# Reshaping a helical minibinder against an HxlR-type protein

A target tyrosine presents its ring at this binding site, in the company of positively charged lysines and arginines and a stretch of nonpolar side chains. The target is an HTH hxlR-type domain-containing protein from Bacillota, possibly just one domain of it, and the binder has 79 residues.

Target sequence: MPVQLNDCPVELVISIIGGRWKIPIYRYLYKNMEPARYSELLRHLPSISKKILTEQLRELEADGIIERKIYLETPPKVEYSLTSRGRSMIVFLNGMSEWGERYIYSEKK

Starting binder: MSIREQLEENEDYLFIYIDDFNMKKAELAALRAKAAAEGESPKDRARREELEELLKKYKKMIAYWRRERKRLKAALAAQ

Here is the predicted structure of the unmutated complex.
């Protein structure tokens, strides 16, 4: 029987990380190694609107890739960081980066 | 930081706190419905009590940001 596309694990992963902004958000959070404030993400992602950033963060949180920590004290603080599940994605993202470097960047020499 | 920038930051916090408040309010409602239907386990009771306290704190913080929004809007209009 043919494999249905909606059962493909790679396509499911792509549905989680797909779009213009989720990989850049992920890379910032991974590289920074510390929880990031909303304003830091906004500043480090030029051209993203606040509406879009908020939506992207909500989707990543819903998919279990990032967590949002809300501090209920004054002054208020909201931080974002990668979950354990989110950090584990680096294994295949490094592979994607290596492939891109080998077959896209190196061929432009 | 300018009054306009302070207002924008206030709107971001207000949106985020309201969003999380609504998620926790829905979780509390679900726990209460489950308890009414099946009785309440010790784990569910602990979570319900935690949510009840968290929602009180959220209401306080949301009220704070709403007062600040009103103050900042008035200050911006006076420029």
């Amino acid at each position: 029987m043919p494999v249905q596309l909606n059962d493909c694990p790679v396509e499911l992963v792509i549905s989680i990380i797909g779009g213009r902004w989720k990989i850049p958000i992920y890379r910032y959070l991974y590289k920074n190694m510390e929880p990031a404030r909303y304003s830091e993400l906004l500043r480090h992602l030029p051209s993203i609107s606040k509406k879009i950033l908020t939506e992207q963060l909500r989707e990543l949180e819903a998919d279990g890739i990032i967590e949002r920590k809300i501090y209920l004290e004054t002054p208020p603080k909201v931080e974002y960081s990668l979950t354990s599940r989110g950090r584990s994605m680096i294994v295949f993202l490094n592979g994607m980066s290596e492939w891109g470097e080998r077959y896209i960047y190196s061929e432009k020499k | 930081m300018s009054i306009r920038e302070q207002l924008e930051e206030n709107e971001d916090y207000l949106f985020i706190y309201i969003d999380d408040f609504n998620m926790k309010k829905a979780e509390l409602a679900a726990l209460r419905a489950k308890a009414a239907a099946e009785g309440e386990s010790p784990k569910d009771r602990a979570r319900r009590e935690e949510l009840e306290e968290l929602l009180k704190k959220y209401k306080k913080m949301i009220a704070y940001w709403r007062r600040e929004r009103k103050r900042l809007k008035a200050a911006l209009a006076a420029q």

All structures and all shifts in binding described here come from computation, not experiment.

At the start, the binder's helix 1 sets I16 against that tyrosine, target Y38, and offers acidic side chains to target K50, R58 and R68. Helix 2 covers the target loop from L72 to P76. Each variant is made from the best design so far, the incumbent, and compared with it.

1. What do D19A, D20T and Y58I do together? Computed binding goes down sharply. In the incumbent, D19 forms salt bridges with target R58 and R68, D20 pairs with R68, and Y58 on helix 2 rests against target L72. The variant has no dependable docked structure. Removing negative charge opposite the arginines is a plausible cause, but no single mutation can be blamed.

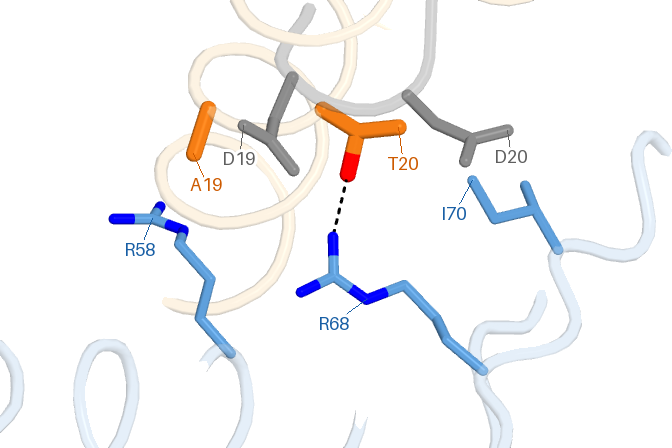
Binder D19A and D20T near target R58, R68 and I70, with old side chains in gray, new ones in orange and target residues in blue. The close-ups each come from a single predicted structure, whose polar contacts are dashed; only those that persist from model to model count as bonds in the text.

2. How does the combination D12Y, D20V and M61L fare? It brings a large drop in computed binding. Binder D12 and D20 normally pair with target K50 and R68, respectively, while binder M61 lies on the target loop. The new contacts are uncertain, though neither tyrosine nor valine can supply the charge those pairings need.

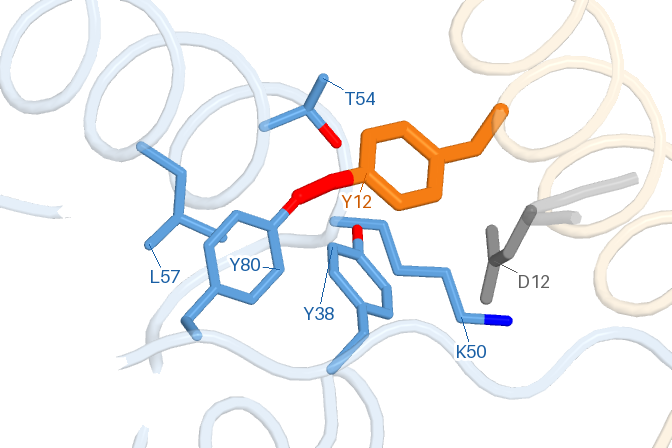
Binder D12Y with target Y38, K50 and T54.

3. What happens with D20Y alone? Computed binding goes down. The aspartate on helix 1 touches target I70 and forms a salt bridge with target R68, whereas the variant cannot be placed reliably. A bulky, neutral ring probably suits this charged spot less well than an acid.

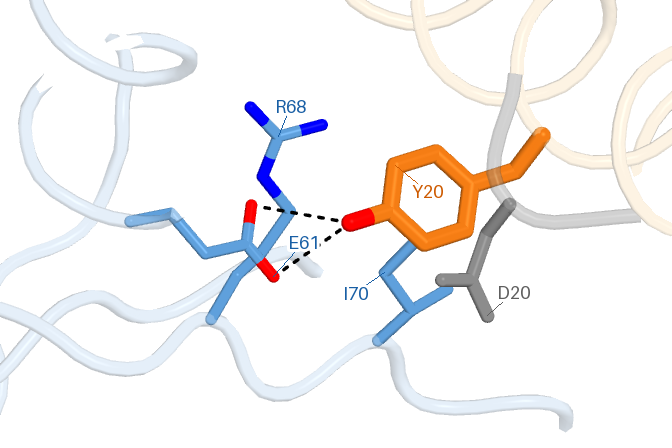
Binder D20Y beside target E61, R68 and I70.

4. Where does I16Y leave the design? Computed binding stays about level, and the incumbent remains. The isoleucine contacts target Y38 and V78. Tyrosine keeps both, reaches target T54 and hydrogen-bonds to target Y80. However, the binder shifts: its E9 gains a hydrogen bond to target S39, while its Y13 and F15 leave target V78 and T54. The gains and losses may cancel.

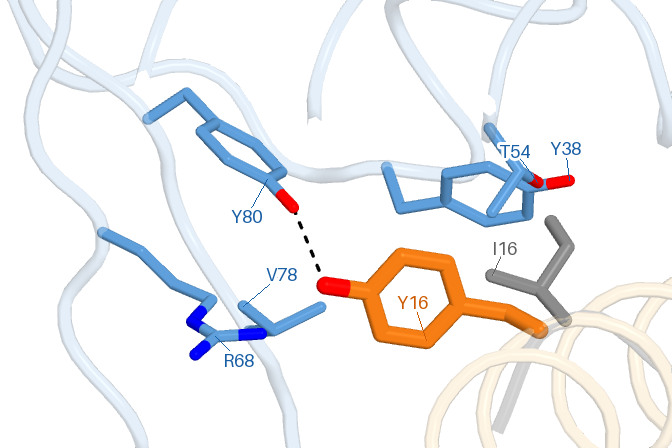
Binder I16Y among target Y38, T54, V78 and Y80, with the old binder overlaid on the new pose.

5. What is the effect of D12Y by itself? It sends computed binding down. On helix 1, D12 nestles against target Y38 and pairs with the positive charge of target K50. No trustworthy arrangement emerges for the variant, so the loss of that salt bridge is a likely explanation, with added bulk another possibility.

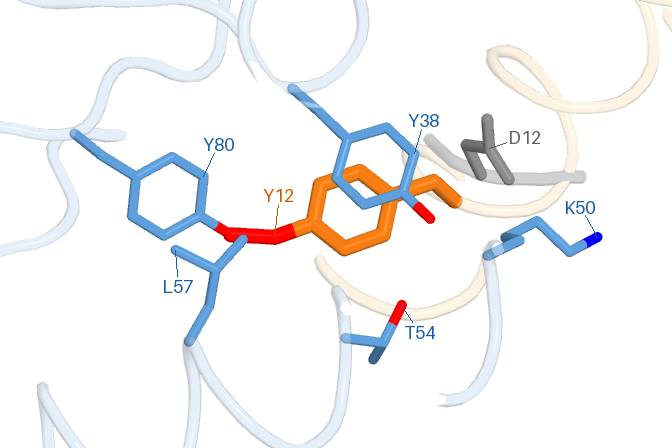
Binder D12Y near target Y38, K50, L57 and Y80.

6. What comes of F15T, I16Y and Y58I? Computed binding falls steeply. In the incumbent, F15 meets target T54, I16 meets target Y38 and V78, and Y58 meets target L72. How the variant docks is unclear. Since I16Y alone is tolerated, suspicion falls on the loss of the other rings, or on the mutations interfering with one another.

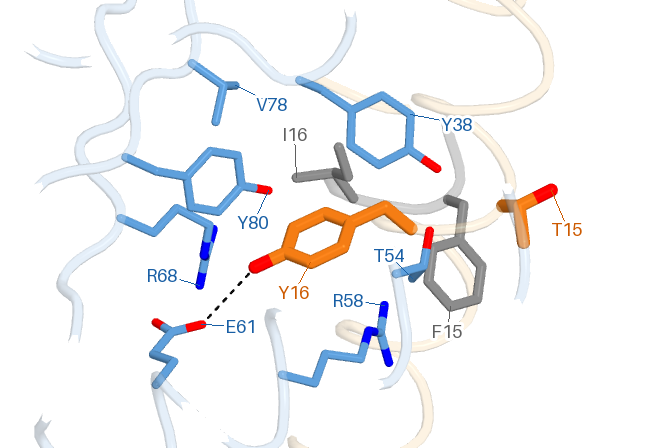
Binder I16Y and F15T with target Y38, T54, V78 and Y80.

7. How does the design respond to Y17A? Computed binding hardly moves, and the mutation is not kept. Binder Y17 lies against target I70, L72, P76 and V78 and hydrogen-bonds to the backbone of target Y71. Alanine holds none of these contacts, but the binder resettles, bringing its F15, M23 and K60 onto target K50, R58 and L72. That may compensate, and it shows that a well-connected residue can be dispensable in the model.

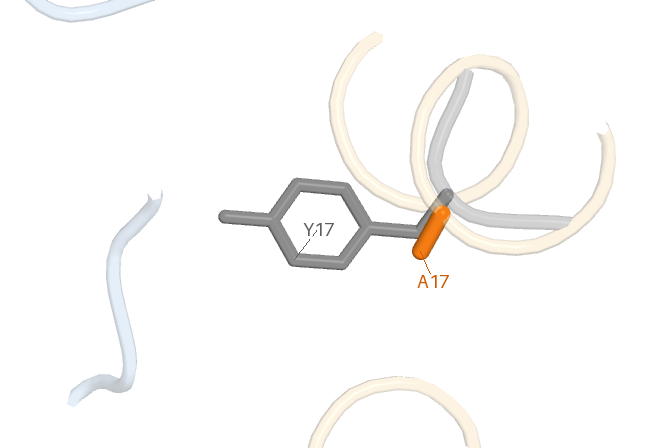
Binder Y17A, with the old binder superimposed on the new pose.

8. What follows from M61G? Computed binding goes down. The methionine extends from helix 2 to target L72, E73 and P76, and the variant yields no reliable complex. Glycine has no side chain to cover that loop and also tends to loosen helices, either of which could account for the result.

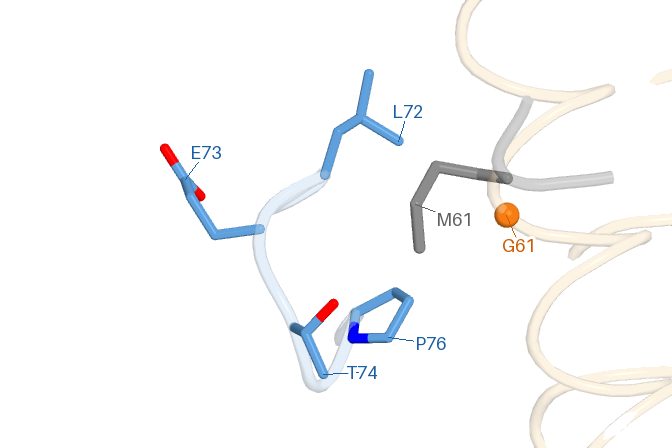
Binder M61G opposite target L72, E73, T74 and P76.

9. What does D20E do? Computed binding goes up, and this variant becomes the incumbent. Aspartate pairs with target R68, whereas glutamate bridges both R58 and R68 and still touches target I70. Elsewhere, binder D19 gives up target R68, and binder Y64 settles on target T74 and P75. The extra methylene group seems to let the same charge reach both arginines.

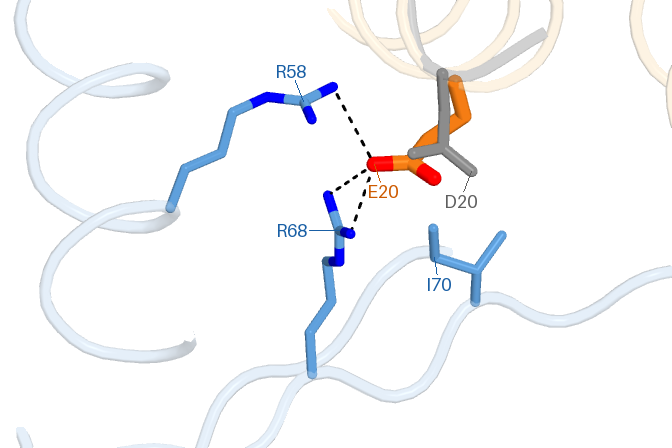
Binder D20E with target R58, R68 and I70, the old binder overlaid on the new pose.

10. Does L54E alter computed binding? It makes little difference, so the incumbent stands. The leucine on helix 2 only grazes target L72, and glutamate finds no lasting partner. Binder Y64 also slips off target P75. Position 54 appears too peripheral for this swap to matter much by itself.

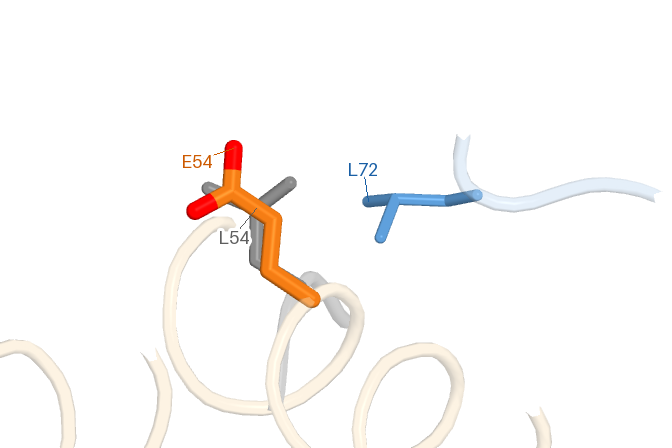
Binder L54E near target L72.

11. How does Y13E turn out? Up goes computed binding, and the new incumbent carries both Y13E and D20E. The tyrosine on helix 1 leans on target K77 and V78. Glutamate retains the K77 contact, adds a salt bridge to target R37 and hydrogen-bonds to the backbone of V78, while binder Y17 also reaches K77. These polar partners probably reward a carboxylate more than a ring.

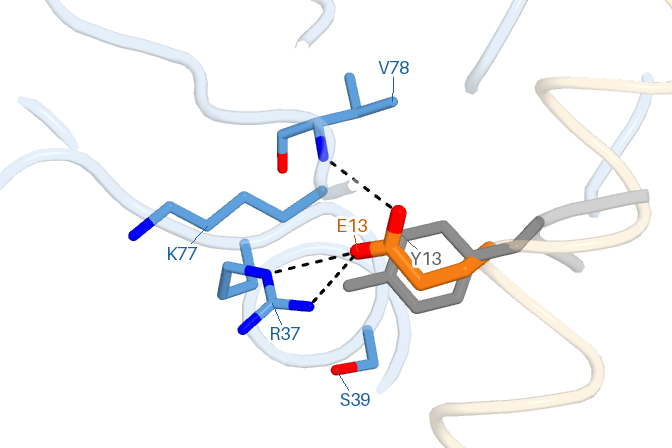
Binder Y13E among target R37, S39, K77 and V78.

12. What results from I16S? Computed binding goes down a long way. Isoleucine spans target Y38 and V78, but the small, polar serine touches only V78. A new salt bridge between binder E11 and target K50 does not make up the difference. Losing contact with Y38 may be what costs this particular variant.

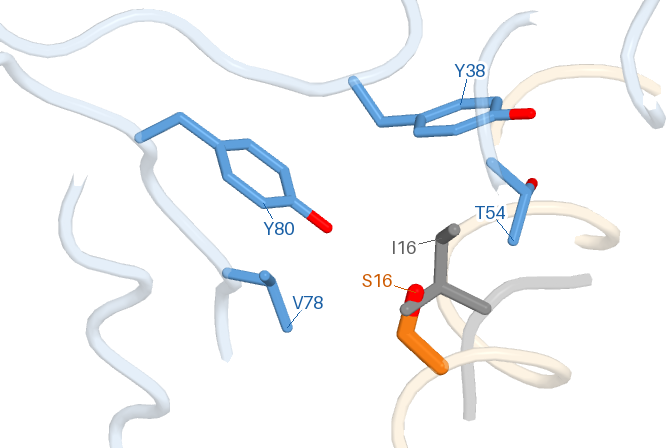
Binder I16S facing target Y38, T54, V78 and Y80.

13. What about F15H, L54E and K60V together? They take computed binding down. Binder F15, by now resting on target K50, becomes a histidine touching both K50 and target Y38. Binder V60 gains target L72, where the lysine had no stable contact, and binder E54 has no partner. Meanwhile binder E13 rearranges, gaining a hydrogen bond to the backbone of target Y38 but losing its bridge to R37 and its hold on K77 and V78. That trade may be unfavorable, though its source is not isolated.

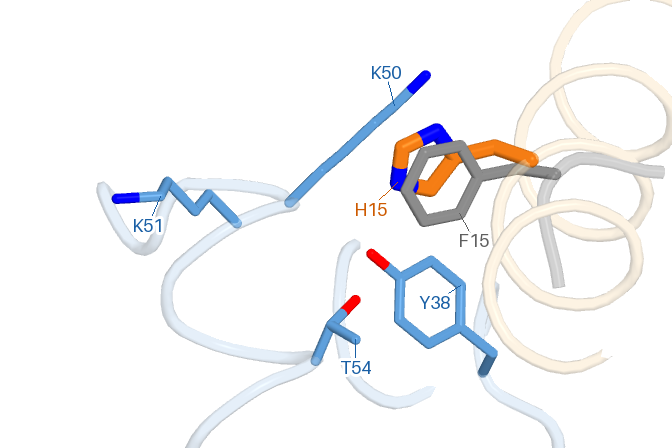
Binder F15H beside target Y38, K50, K51 and T54.

14. Which way does K57Q move computed binding, if at all? It goes down. Both lysine and glutamine on helix 2 lie against target L72, and the one contact lost is between binder E13 and target K77. The contacts do not clearly explain this decline.

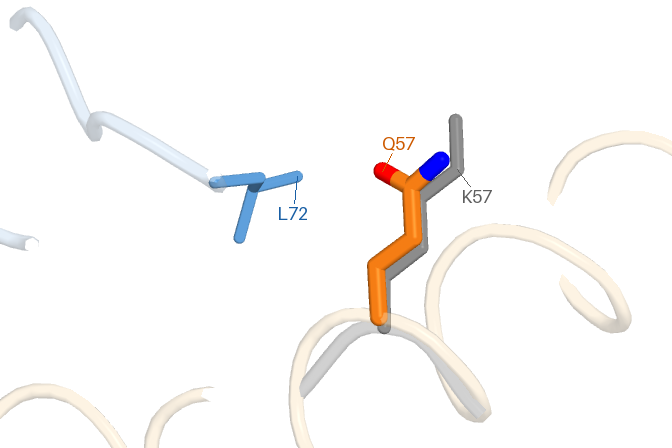
Binder K57Q next to target L72.

15. What is the joint effect of E13M, E20D and M61S? Computed binding drops heavily. Binder M13 merely brushes target Y38 and V78, without glutamate's salt bridge to target R37 or its backbone hydrogen bond. Binder D20 keeps target R68 but loses R58, and binder S61 keeps target P76 but loses L72 and E73. Each mutation thins a different part of the interface, so all may contribute.

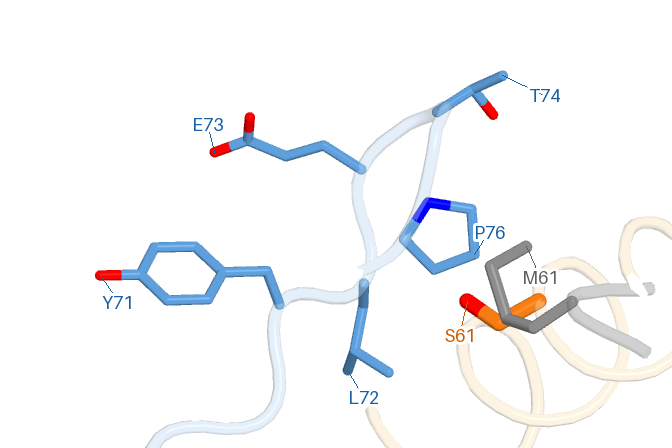
Binder M61S along target L72, E73, T74 and P76.

16. How does D19P compare with the incumbent? Computed binding is far lower. The aspartate forms a salt bridge with target R58, which proline scarcely reaches. Other contacts reshuffle too, with binder E13 and I16 both losing target V78. Proline lacks the backbone NH that a helix uses for hydrogen bonding, so it may distort helix 1 as well as remove a charge.

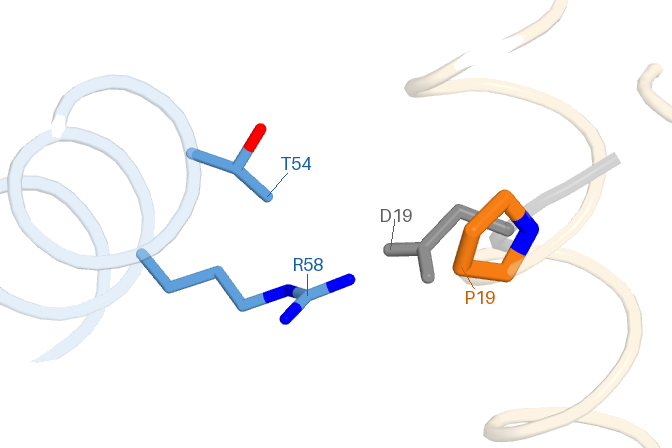
Binder D19P near target T54 and R58.

17. What do I16S, K57Q and K60V produce in combination? Computed binding goes up, and all three pass into the incumbent. Of the isoleucine's partners, binder S16 keeps target Y38 this time and loses V78. Binder Q57 adds target I70 to its L72 contact, and binder V60 skims L72. Binder D12 gains target L42, while binder E13 moves from target K77 and V78 toward R37 and the backbone of S39. I16S and K57Q each lower computed binding alone, so the benefit appears to depend on context, perhaps through a different seating of the helices. K60V is never tested alone and cannot be given the credit.

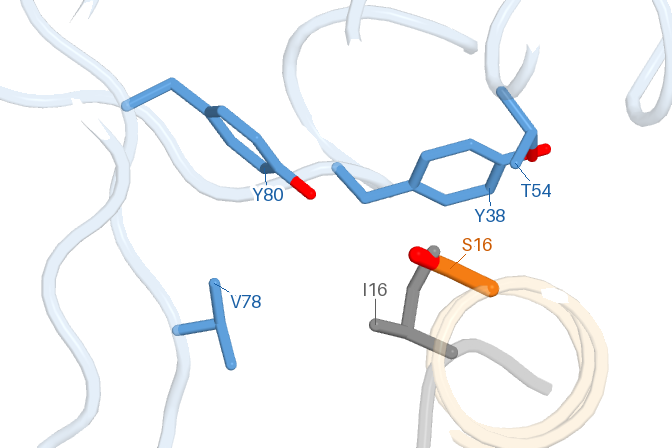
Binder I16S with target Y38, T54, V78 and Y80.

The best design overall is variant 17, which carries Y13E, I16S, D20E, K57Q and K60V. Its computed binding is far above that of the start, and its interface is modelled with confidence.

Final binder: MSIREQLEENEDELFSYIDEFNMKKAELAALRAKAAAEGESPKDRARREELEELLKQYKVMIAYWRRERKRLKAALAAQ

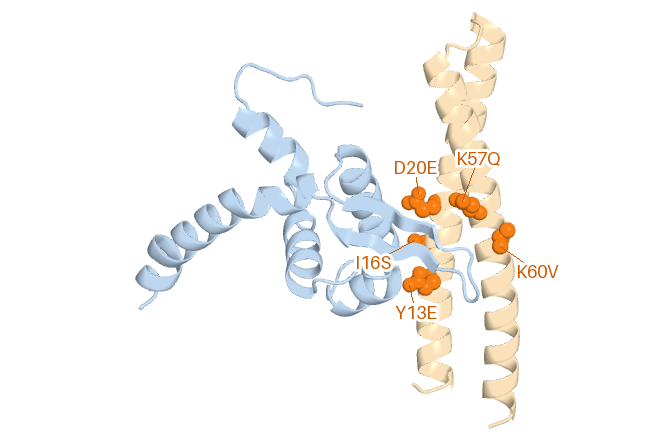
The final complex, with the target in pale blue, the binder in pale orange and the side chains that differ from the start as orange spheres.

For this target, the predictions favor an acidic face on helix 1. Binder D12 pairs with target K50, E13 with target R37, D19 with target K51 and R58, and E20 with target R58 and R68. Glutamate at binder positions 13 and 20 has the clearest support, since each raises computed binding as a single mutation. Around the acids, binder F15 lies along target K50 and K51, and binder Y17 meets target V78, although alanine is tolerated there in the starting design. Binder position 16 seems to need contact with target Y38. Isoleucine or tyrosine can provide it, while serine is favored only alongside K57Q and K60V.

On helix 2, the predictions favor uncharged side chains large enough to cover the target from I70 to V78. Binder Q57 and Y58 sit by target I70, binder M61 spans target L72 and P76 to V78, and the rings of binder Y64 and W65 rest on target P75 and P76. The predictions argue against neutral replacements for the interface acids, proline within helix 1 and a very small residue at binder position 61. They also caution against assuming that a mutation behaves in combination as it does alone.